# Antibody contacts on a bacterial ester cyclase

A glutamine stands out on one strand of this ester cyclase from Pseudomonadota, offering hydrogen bonds through both its backbone and its side chain. The binder facing it is an antibody Fv. All structures and binding effects described here come from computation, not measurement, and may be mistaken.

Target: MSTAELATRLQTERQAVETLYRAFSENNPDLVDSVLAADWDDIPLAPGQGQGPEGIKPIIRSLADAFPDVRIVIHDMVQAPGQVAVRAEITGTHLGELFGIAATGKQVSFRLHEFHALENGRVVTTWHMEDWFGLFLQLGQFPQA

Starting design: VH: QVQLVQSGAEVKKPGSSVKVSCKASGYNFERSLTHWVRQAPGQGLEWMGWILVIKGKLQYNEKFKGRVTITADKSTSTAYMELSSLRSEDTAVYYCARMDIIGSYWGQGTTVTVSS VL: DIQMTQSPSSLSASVGDRVTITCKASQNIGIKLAWYQQKPGKAPKSLISSYYGSQSGVPSRFSGSGSGTDFTLTISSLQPEDFATYFCQQQGDARKTFGQGTKVEIK

Backbone model:
């Protein structure tokens, strides 16, 4: 792979991941269809989340319902061919129900760390971790068991 | 680019009302909180309230309870702040702003002068 | 509401001086504090967010520090364009509150 081909691949893969996060920040779930593989594997699935691109769309909507001003801010992106690691942060104002917690009016920010595997310019697997504990500390309450 | 453009200066008599407009562009107005903040001459910033169009939610500073009304028009991306029963101490520059953790954008300000 | 107490209310300084301004929150806000600069007749300008540090185009001589309830804005070497009023603002709640401001004047 030439230096020019590598640079183009890395740019394409970066733009795919940025578009995935934009689907969340814009509450525009259909954006994921251009950047996720049909068999995309989200690890782990949230309770009740369906497989693939159609499965994440309700999650995007639910996050925007809880945080109408949600933004995913990318702090770092580390790339190799077919691999993208993201150090990001989810920000918003808690103005809708989340995990059974009524709106608190708190402005929040919590960490999102993800690894993406890509094939043919599309994300095929995402491994993700959110700092939910840090979020609940900011809200001043935890979900009931 | 993100821009907030406010209506022009107003001169008002005590006891009357003023309505200031704030037209937003360059961002999703419906999903962003629009804040109103005022500043009396030589004084600090005083938060008046916010509105969020998509949820139909708002919150007021209790200091202005009963006198401030914040509204918005989704079709024109315009927020409004109306202050009633004006007093001389309401003389101030009134700002609309989009404020969040990652940054803020302010309108140019609207000077409201209340004098007999 | 989260009360913000800012000090001093004014100060006089010369070009090249190191200036510090303090801000105290009535409750723990973590690192969620912003600093604004305001010049006469202008809207406030975002200067520093504790979450994002300095805003785009802000000179490196401006720095913020602190967490919990006690915060400091430092200007390491004051320049002629820095004579302005500075405000802190808590970023922990959508109900915004501001410090009363610190006017930095030329000596």
């Amino acid at each position: 792979m030439s230096t020019a081909e590598l640079a183009t691949r890395l740019q394409t893969e970066r733009q795919a991941v940025e578009t995935l996060y934009r689907a969340f920040s814009e509450n525009n779930p259909d954006l994921v269809d251009s950047v996720l593989a049909a068999d995309w594997d989200d690890i782990p699935l949230a309770p009740g989340q369906g497989q693939g691109p159609e499965g994440i769309k309700p999650i995007i909507r639910s996050l925007a319902d809880a945080f109408p001003d949600v933004r995913i801010v990318i702090h770092d992106m580390v790339q190799a061919p077919g691999q993208v690691a993201v150090r990001a942060e989810i920000t918003g104002t808690h103005l809708g129900e989340l995990f059974g917690i009524a709106a608190t009016g708190k402005q929040v920010s919590f960490r999102l760390h993800e690894f993406h595997a890509l094939e043919n310019g599309r994300v095929v697997t995402t491994w993700h971790m959110e700092d939910w504990f840090g979020l609940f500390l900011q809200l001043g309450q935890f979900p009931q068991a | 680019q993100v821009q907030l453009v406010q209506s022009g200066a107003e001169v008002k008599k005590p006891g009357s009302s003023v309505k200031v407009s704030c037209k937003a562009s360059g961002y999703n107005f419906e999903r962003s909180l629009t804040h109103w903040v005022r500043q009396a001459p030589g004084q600090g910033l005083e938060w008046m309230g916010w509105i969020l169009v998509i949820k139909g939610k708002l919150q007021y500073n209790e200091k202005f309870k009963g006198r401030v009304t914040i509204t918005a028009d989704k079709s024109t991306s315009t927020a409004y702040m109306e202050l009633s029963s004006l007093r001389s101490e309401d003389t101030a520059v009134y700002y609309c702003a989009r404020m969040d953790i990652i940054g803020s954008y302010w309108g140019q300000g609207t000077t409201v002068t209340v004098s007999s | 509401d989260i009360q913000m107490t800012q000090s001093p209310s004014s100060l006089s300084a010369s070009v090249g001086d190191r200036v510090t301004i303090t801000c105290k929150a009535s409750q723990n806000i973590g690192i969620k504090l912003a600093w604004y600069q305001q010049k006469p007749g202008k809207a406030p300008k975002s200067l520093i967010s504790s979450y994002y540090g300095s805003q785009s185009g802000v000179p490196s001589r401006f720095s913020g520090s602190g967490s919990g309830t006690d915060f400091t804005l430092t200007i390491s070497s004051l320049q002629p364009e820095d004579f302005a009023t500075y405000f802190c603002q808590q970023q922990g709640d959508a109900r915004k509150t501001f410090g009363q401001g610190t006017k930095v004047e030329i000596k």

Numbering runs sequentially along each chain. Binder residues are marked HC (heavy chain) or LC (light chain), and unmarked residues, such as that glutamine, Gln107, belong to the target.

## The strand around Gln107

LC Lys32, in CDR-L1, hydrogen-bonds to Gln138 and the backbone of Gln107. Would LC K32S loosen the modelled grip on the target?

No, the predicted grip stays about the same, and the starting design remains the running best. Serine makes no lasting contact, but LC Tyr51 picks up Gln138 and HC Ile101 settles against Ser109. These gains may offset the lysine's bonds and other contacts lost at Ser25, Asp65 and Glu89.

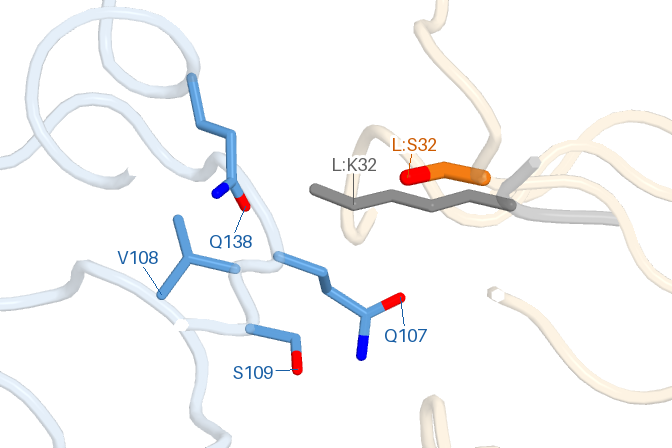
LC K32S beside Gln107 and Gln138, with the old side chain gray, the new one orange and target residues blue. Throughout, dashed lines are the polar contacts of just the one model drawn; only those that persist from model to model count as bonds in the text.

In CDR-H3, HC Met99 only grazes Gln107, while HC Ile101 brushes Gln107, Val108 and Ser109. How is predicted binding affected by HC M99L with HC I101L?

Positively, and both mutations are carried forward. The HC Leu99 backbone now hydrogen-bonds to Gln107 and LC Tyr51 bonds to Ser109, though HC Leu101 remains marginal. The leucines may seat the loop better against the strand, but their contributions cannot be separated.

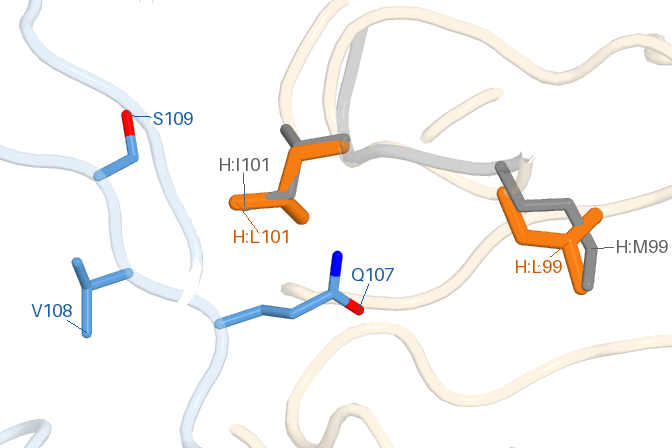
HC M99L and HC I101L beside Gln107, Val108 and Ser109.

LC Gly92, in CDR-L3, shares a backbone-to-backbone hydrogen bond with Gln107. Is LC G92W predicted to outperform the running best?

No, they perform about alike, so glycine stays. Tryptophan keeps the same bond and adds no contact, suggesting that the main chain does the work here.

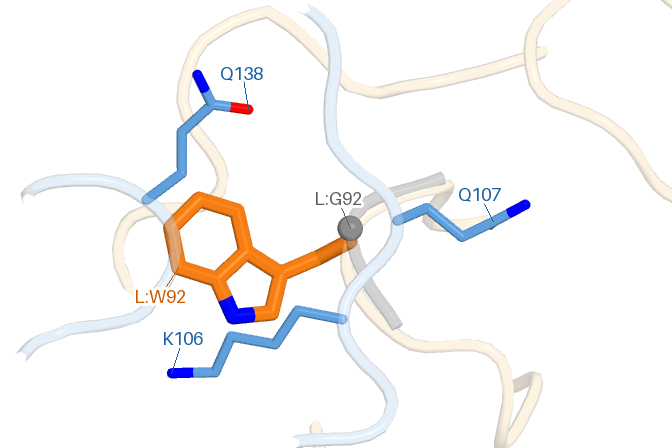
LC G92W beside Lys106, Gln107 and Gln138.

LC Tyr52, in CDR-L2, rests against Glu89 and hydrogen-bonds to Ser109. What verdict would you give LC Y52S combined with LC G92P, at the glycine bonded to Gln107?

Unfavourable: predicted binding goes down. Serine loses the tyrosine's contacts, proline keeps the backbone bond, and neighbouring LC Asp93 loses its salt bridge with Lys106. Lost aromatic packing or a stiffened CDR-L3 could each contribute.

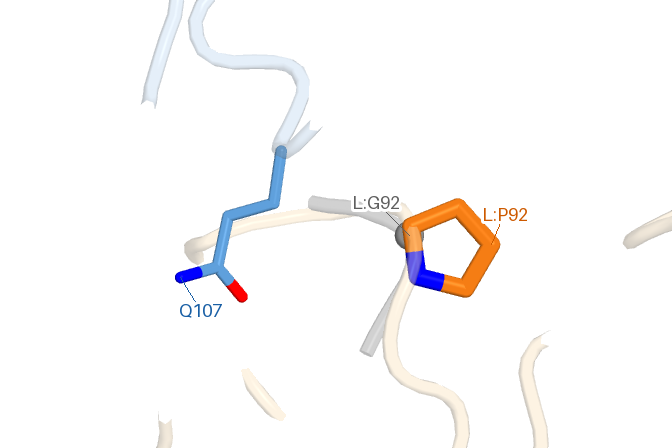
LC G92P beside Gln107.

## The patch at Leu95

HC Leu33, in CDR-H1, lies against the target's Leu95. Is HC L33V expected to enhance or reduce affinity?

It is expected to reduce it greatly. No reliable bound arrangement emerges, so new contacts cannot be read. Valine is shorter and branches nearer the backbone, which may spoil the hydrophobic fit.

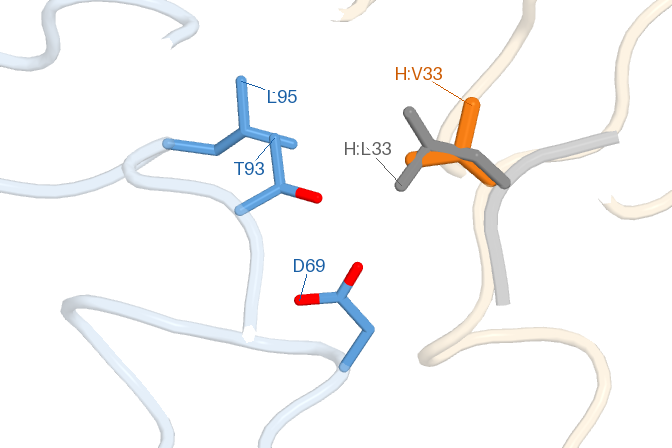
HC L33V beside Asp69, Thr93 and Leu95.

HC L33I changes that same partner of Leu95, while LC K32T replaces a lysine that now lies along Gln107 and Val108 and bonds to Gln138. Would this design lose grip?

Yes, its predicted grip loosens sharply, and its placement on the target is uncertain. Isoleucine shares valine's early branch, so shape may matter more than greasiness at HC position 33, although the threonine could also be responsible.

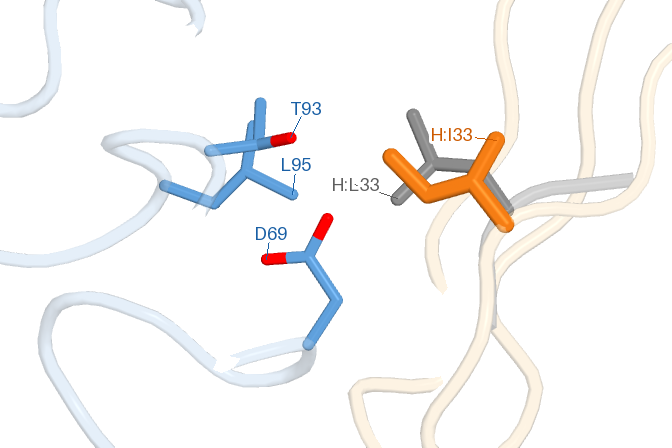
HC L33I beside Asp69, Thr93 and Leu95.

## From Lys106 across to Glu89

LC Asp93, in CDR-L3, forms a salt bridge with Lys106, and LC Lys32 contacts Gln107, Val108 and Gln138. How is predicted binding affected by LC K32L with LC D93L?

Very negatively. The complex cannot be modelled with confidence. Leucine side chains can supply neither the salt bridge nor the hydrogen bond, which may leave polar target groups unsatisfied, but neither mutation is tested alone.

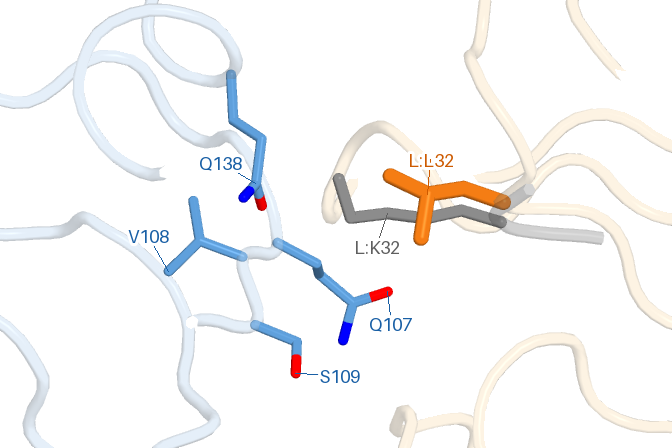
LC K32L beside Gln107, Val108 and Gln138.

HC Leu101 skims Gln107, Val108 and Ser109, while LC Asp93 pairs with Lys106. Does HC L101R with LC D93G outperform the running best?

No, it is predicted to underperform by a wide margin, with no dependable binding geometry. Adding a positive charge and removing a negative one may be unwelcome near Lys106. Arginine's bulk or glycine's flexibility could matter too.

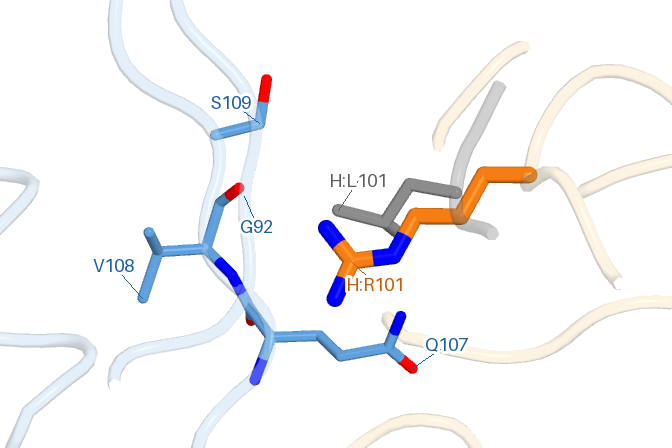
HC L101R, laid onto the earlier design's pose, beside Gln107, Val108 and Ser109 of the target.

LC Tyr52 still touches Glu89 and bonds to Ser109. What verdict would you give LC Y52F, which removes its hydroxyl?

Neutral: predicted binding is roughly flat, and tyrosine stays. Phenylalanine sits against His75 and Glu89, HC Ile102 gains contact with Val73, and LC Tyr51 loses its bond to Ser109. New packing may balance the lost hydrogen bonding.

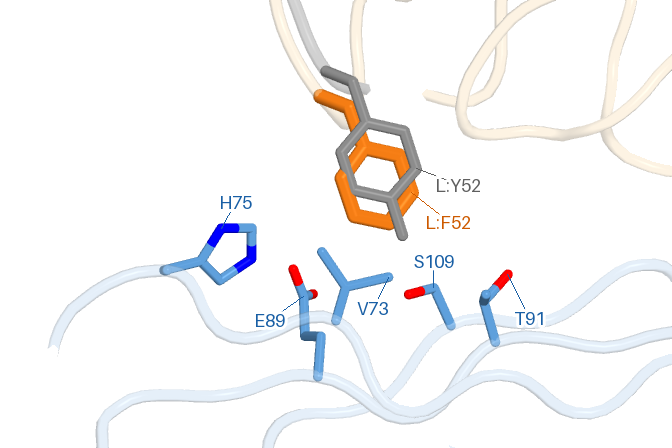
LC Y52F beside His75, Glu89 and Ser109.

## The Pro68 loop and the neighbouring sheet

HC Lys55, in CDR-H2, leans on Pro68 and holds Asp65 through a salt bridge and a hydrogen bond to its backbone. Is HC K55I expected to enhance or reduce affinity?

It is expected to enhance it, and this design becomes the running best. Isoleucine keeps only the Pro68 contact, while HC Leu33 gains packing against Asp69. The LC Asp93 salt bridge disappears, as do hydrogen bonds from HC Lys57 to Leu95 and HC Leu99 to Gln107. A nonpolar side chain plausibly suits the proline ring, and exposed salt bridges often yield little because water competes for them.

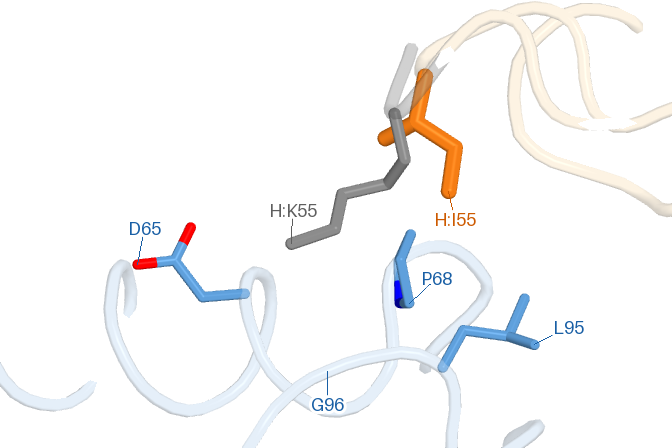
HC K55I beside Asp65, Pro68 and Leu95.

HC Ile54, in CDR-H2, scarcely reaches Pro68, and HC Ile102, in CDR-H3, only brushes Val73 and Thr91. Would HC I54V with HC I102H lose grip on the target?

No, the predicted grip tightens, and both mutations are kept. Valine stays at the fringe of Pro68, whereas histidine nestles against Val73. The flat, polar ring may suit a surface where Val73 lies among charged residues, though the gain belongs to the pair.

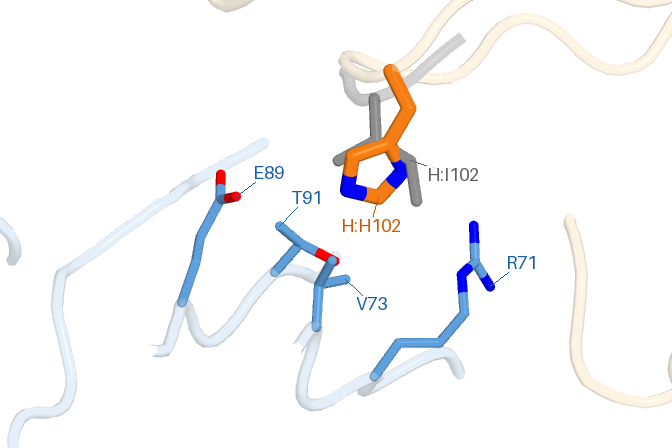
HC I102H beside Arg71, Val73, Glu89 and Thr91.

HC Val53, in CDR-H2, has no stable contact with the target. Is HC V53P predicted to outperform the running best?

No, they perform much alike, and valine stays. Proline makes no steady contact either, and the loop apparently tolerates its rigidity.

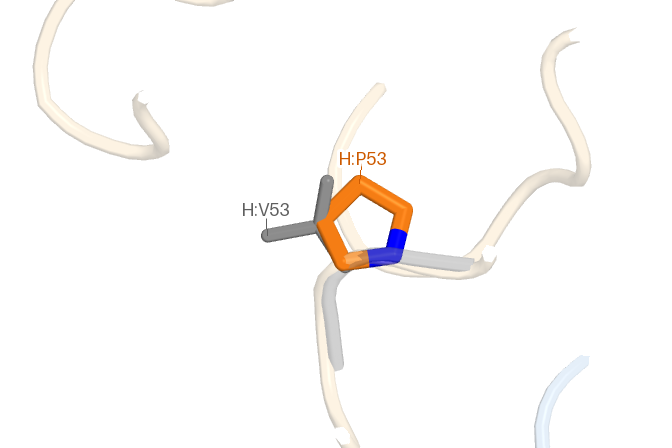
HC V53P, with no target residue close enough to draw.

HC Arg31, in CDR-H1, lies against Glu26 and hydrogen-bonds to the Pro68 backbone. LC Asp93 now only grazes Gly105, Lys106 and Gln107. What verdict would you give HC R31A with LC D93N?

Strongly unfavourable: predicted binding falls steeply. Alanine hardly reaches Pro68 and Asp69, while asparagine keeps the aspartate's faint contacts. Losing the arginine's reach is a plausible cause, but every design replacing LC Asp93 also fares badly, so its charge may count.

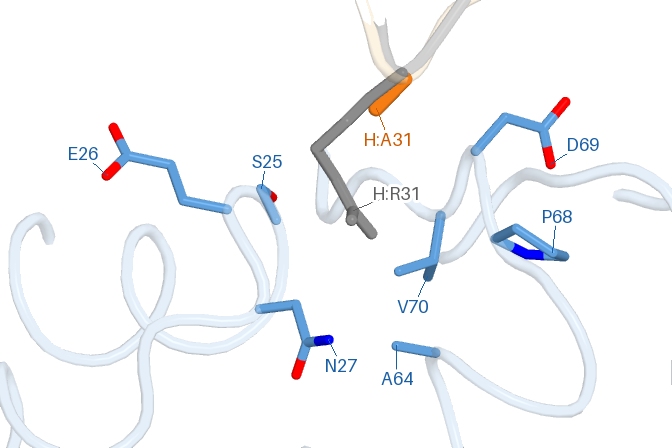
HC R31A beside Glu26, Pro68 and Asp69.

LC Tyr52 now both touches and hydrogen-bonds to Glu89, and LC Lys96, in CDR-L3, bonds to Gln107. Is LC Y52S with LC K96Q expected to enhance or reduce affinity?

It is expected to do neither, and the pair is not kept. Serine lets go of Glu89, glutamine preserves the Gln107 bond, and HC Leu52 gains contact with Asp69. The tyrosine seems dispensable in this setting, unless the other changes mask its loss.

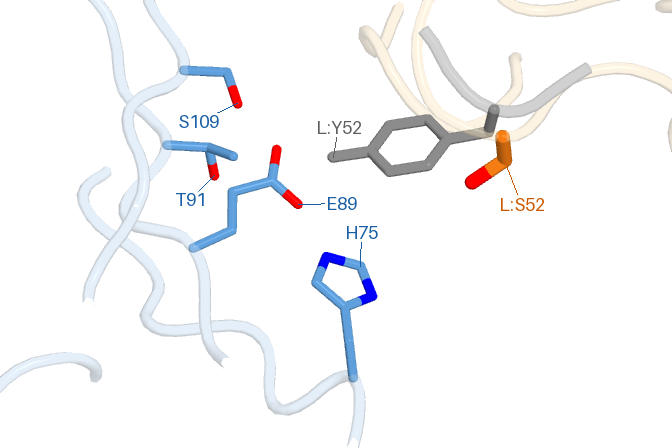
LC Y52S beside His75, Glu89 and Ser109.

HC Gly56, in CDR-H2, makes no persistent contact with the target. How is predicted binding affected by HC G56D?

It isn't, really, and glycine stays. Aspartate finds no steady partner either, which probably explains why the added charge matters little.

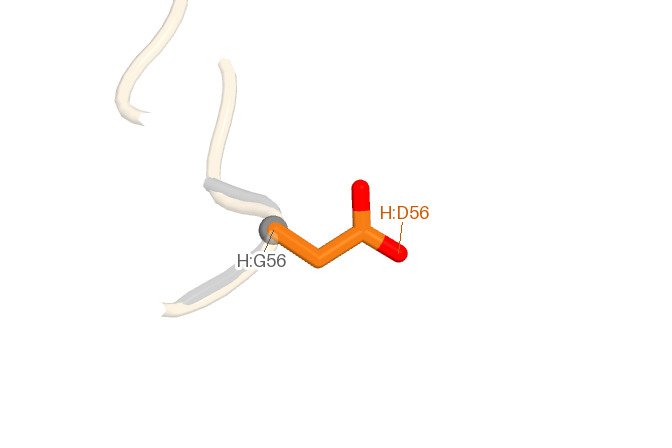
HC G56D, with no target residue near enough to show.

## The whole interface

The best design overall carries HC I54V, K55I, M99L, I101L and I102H, with the LC unchanged. It is predicted to bind far better than the starting design, and its interface is modelled with confidence.

Final design: VH: QVQLVQSGAEVKKPGSSVKVSCKASGYNFERSLTHWVRQAPGQGLEWMGWILVVIGKLQYNEKFKGRVTITADKSTSTAYMELSSLRSEDTAVYYCARLDLHGSYWGQGTTVTVSS VL: DIQMTQSPSSLSASVGDRVTITCKASQNIGIKLAWYQQKPGKAPKSLISSYYGSQSGVPSRFSGSGSGTDFTLTISSLQPEDFATYFCQQQGDARKTFGQGTKVEIK

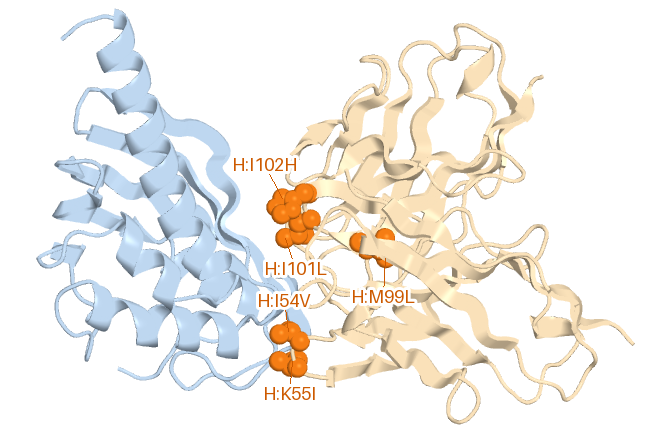
The final complex, with the target pale blue, the binder pale orange and side chains that differ from the start as orange spheres.

Along the Gln107 strand, the predictions favor polar partners. The backbones of LC Gly92 and LC Ala94 pair with Gln107 and Gly105, lysine or glutamine at LC position 96 bonds to Gln107, and LC Tyr51 engages Ser109. In CDR-H3 they favor HC Leu99 with HC Leu101, and HC His102 against Val73, a mutation tested only alongside HC I54V. Nearby, HC Asp100 pairs with Arg71.

Around Pro68 and Leu95, the predictions favor well-shaped nonpolar side chains: HC Leu52 and HC Ile55 on the proline, HC Trp50 on Leu95, and HC Leu33 beside Asp69. They argue against early-branching replacements for HC Leu33. On the weaker evidence of paired mutations, they also argue against removing HC Arg31 or LC Asp93, or placing arginine at HC position 101 or proline at LC position 92.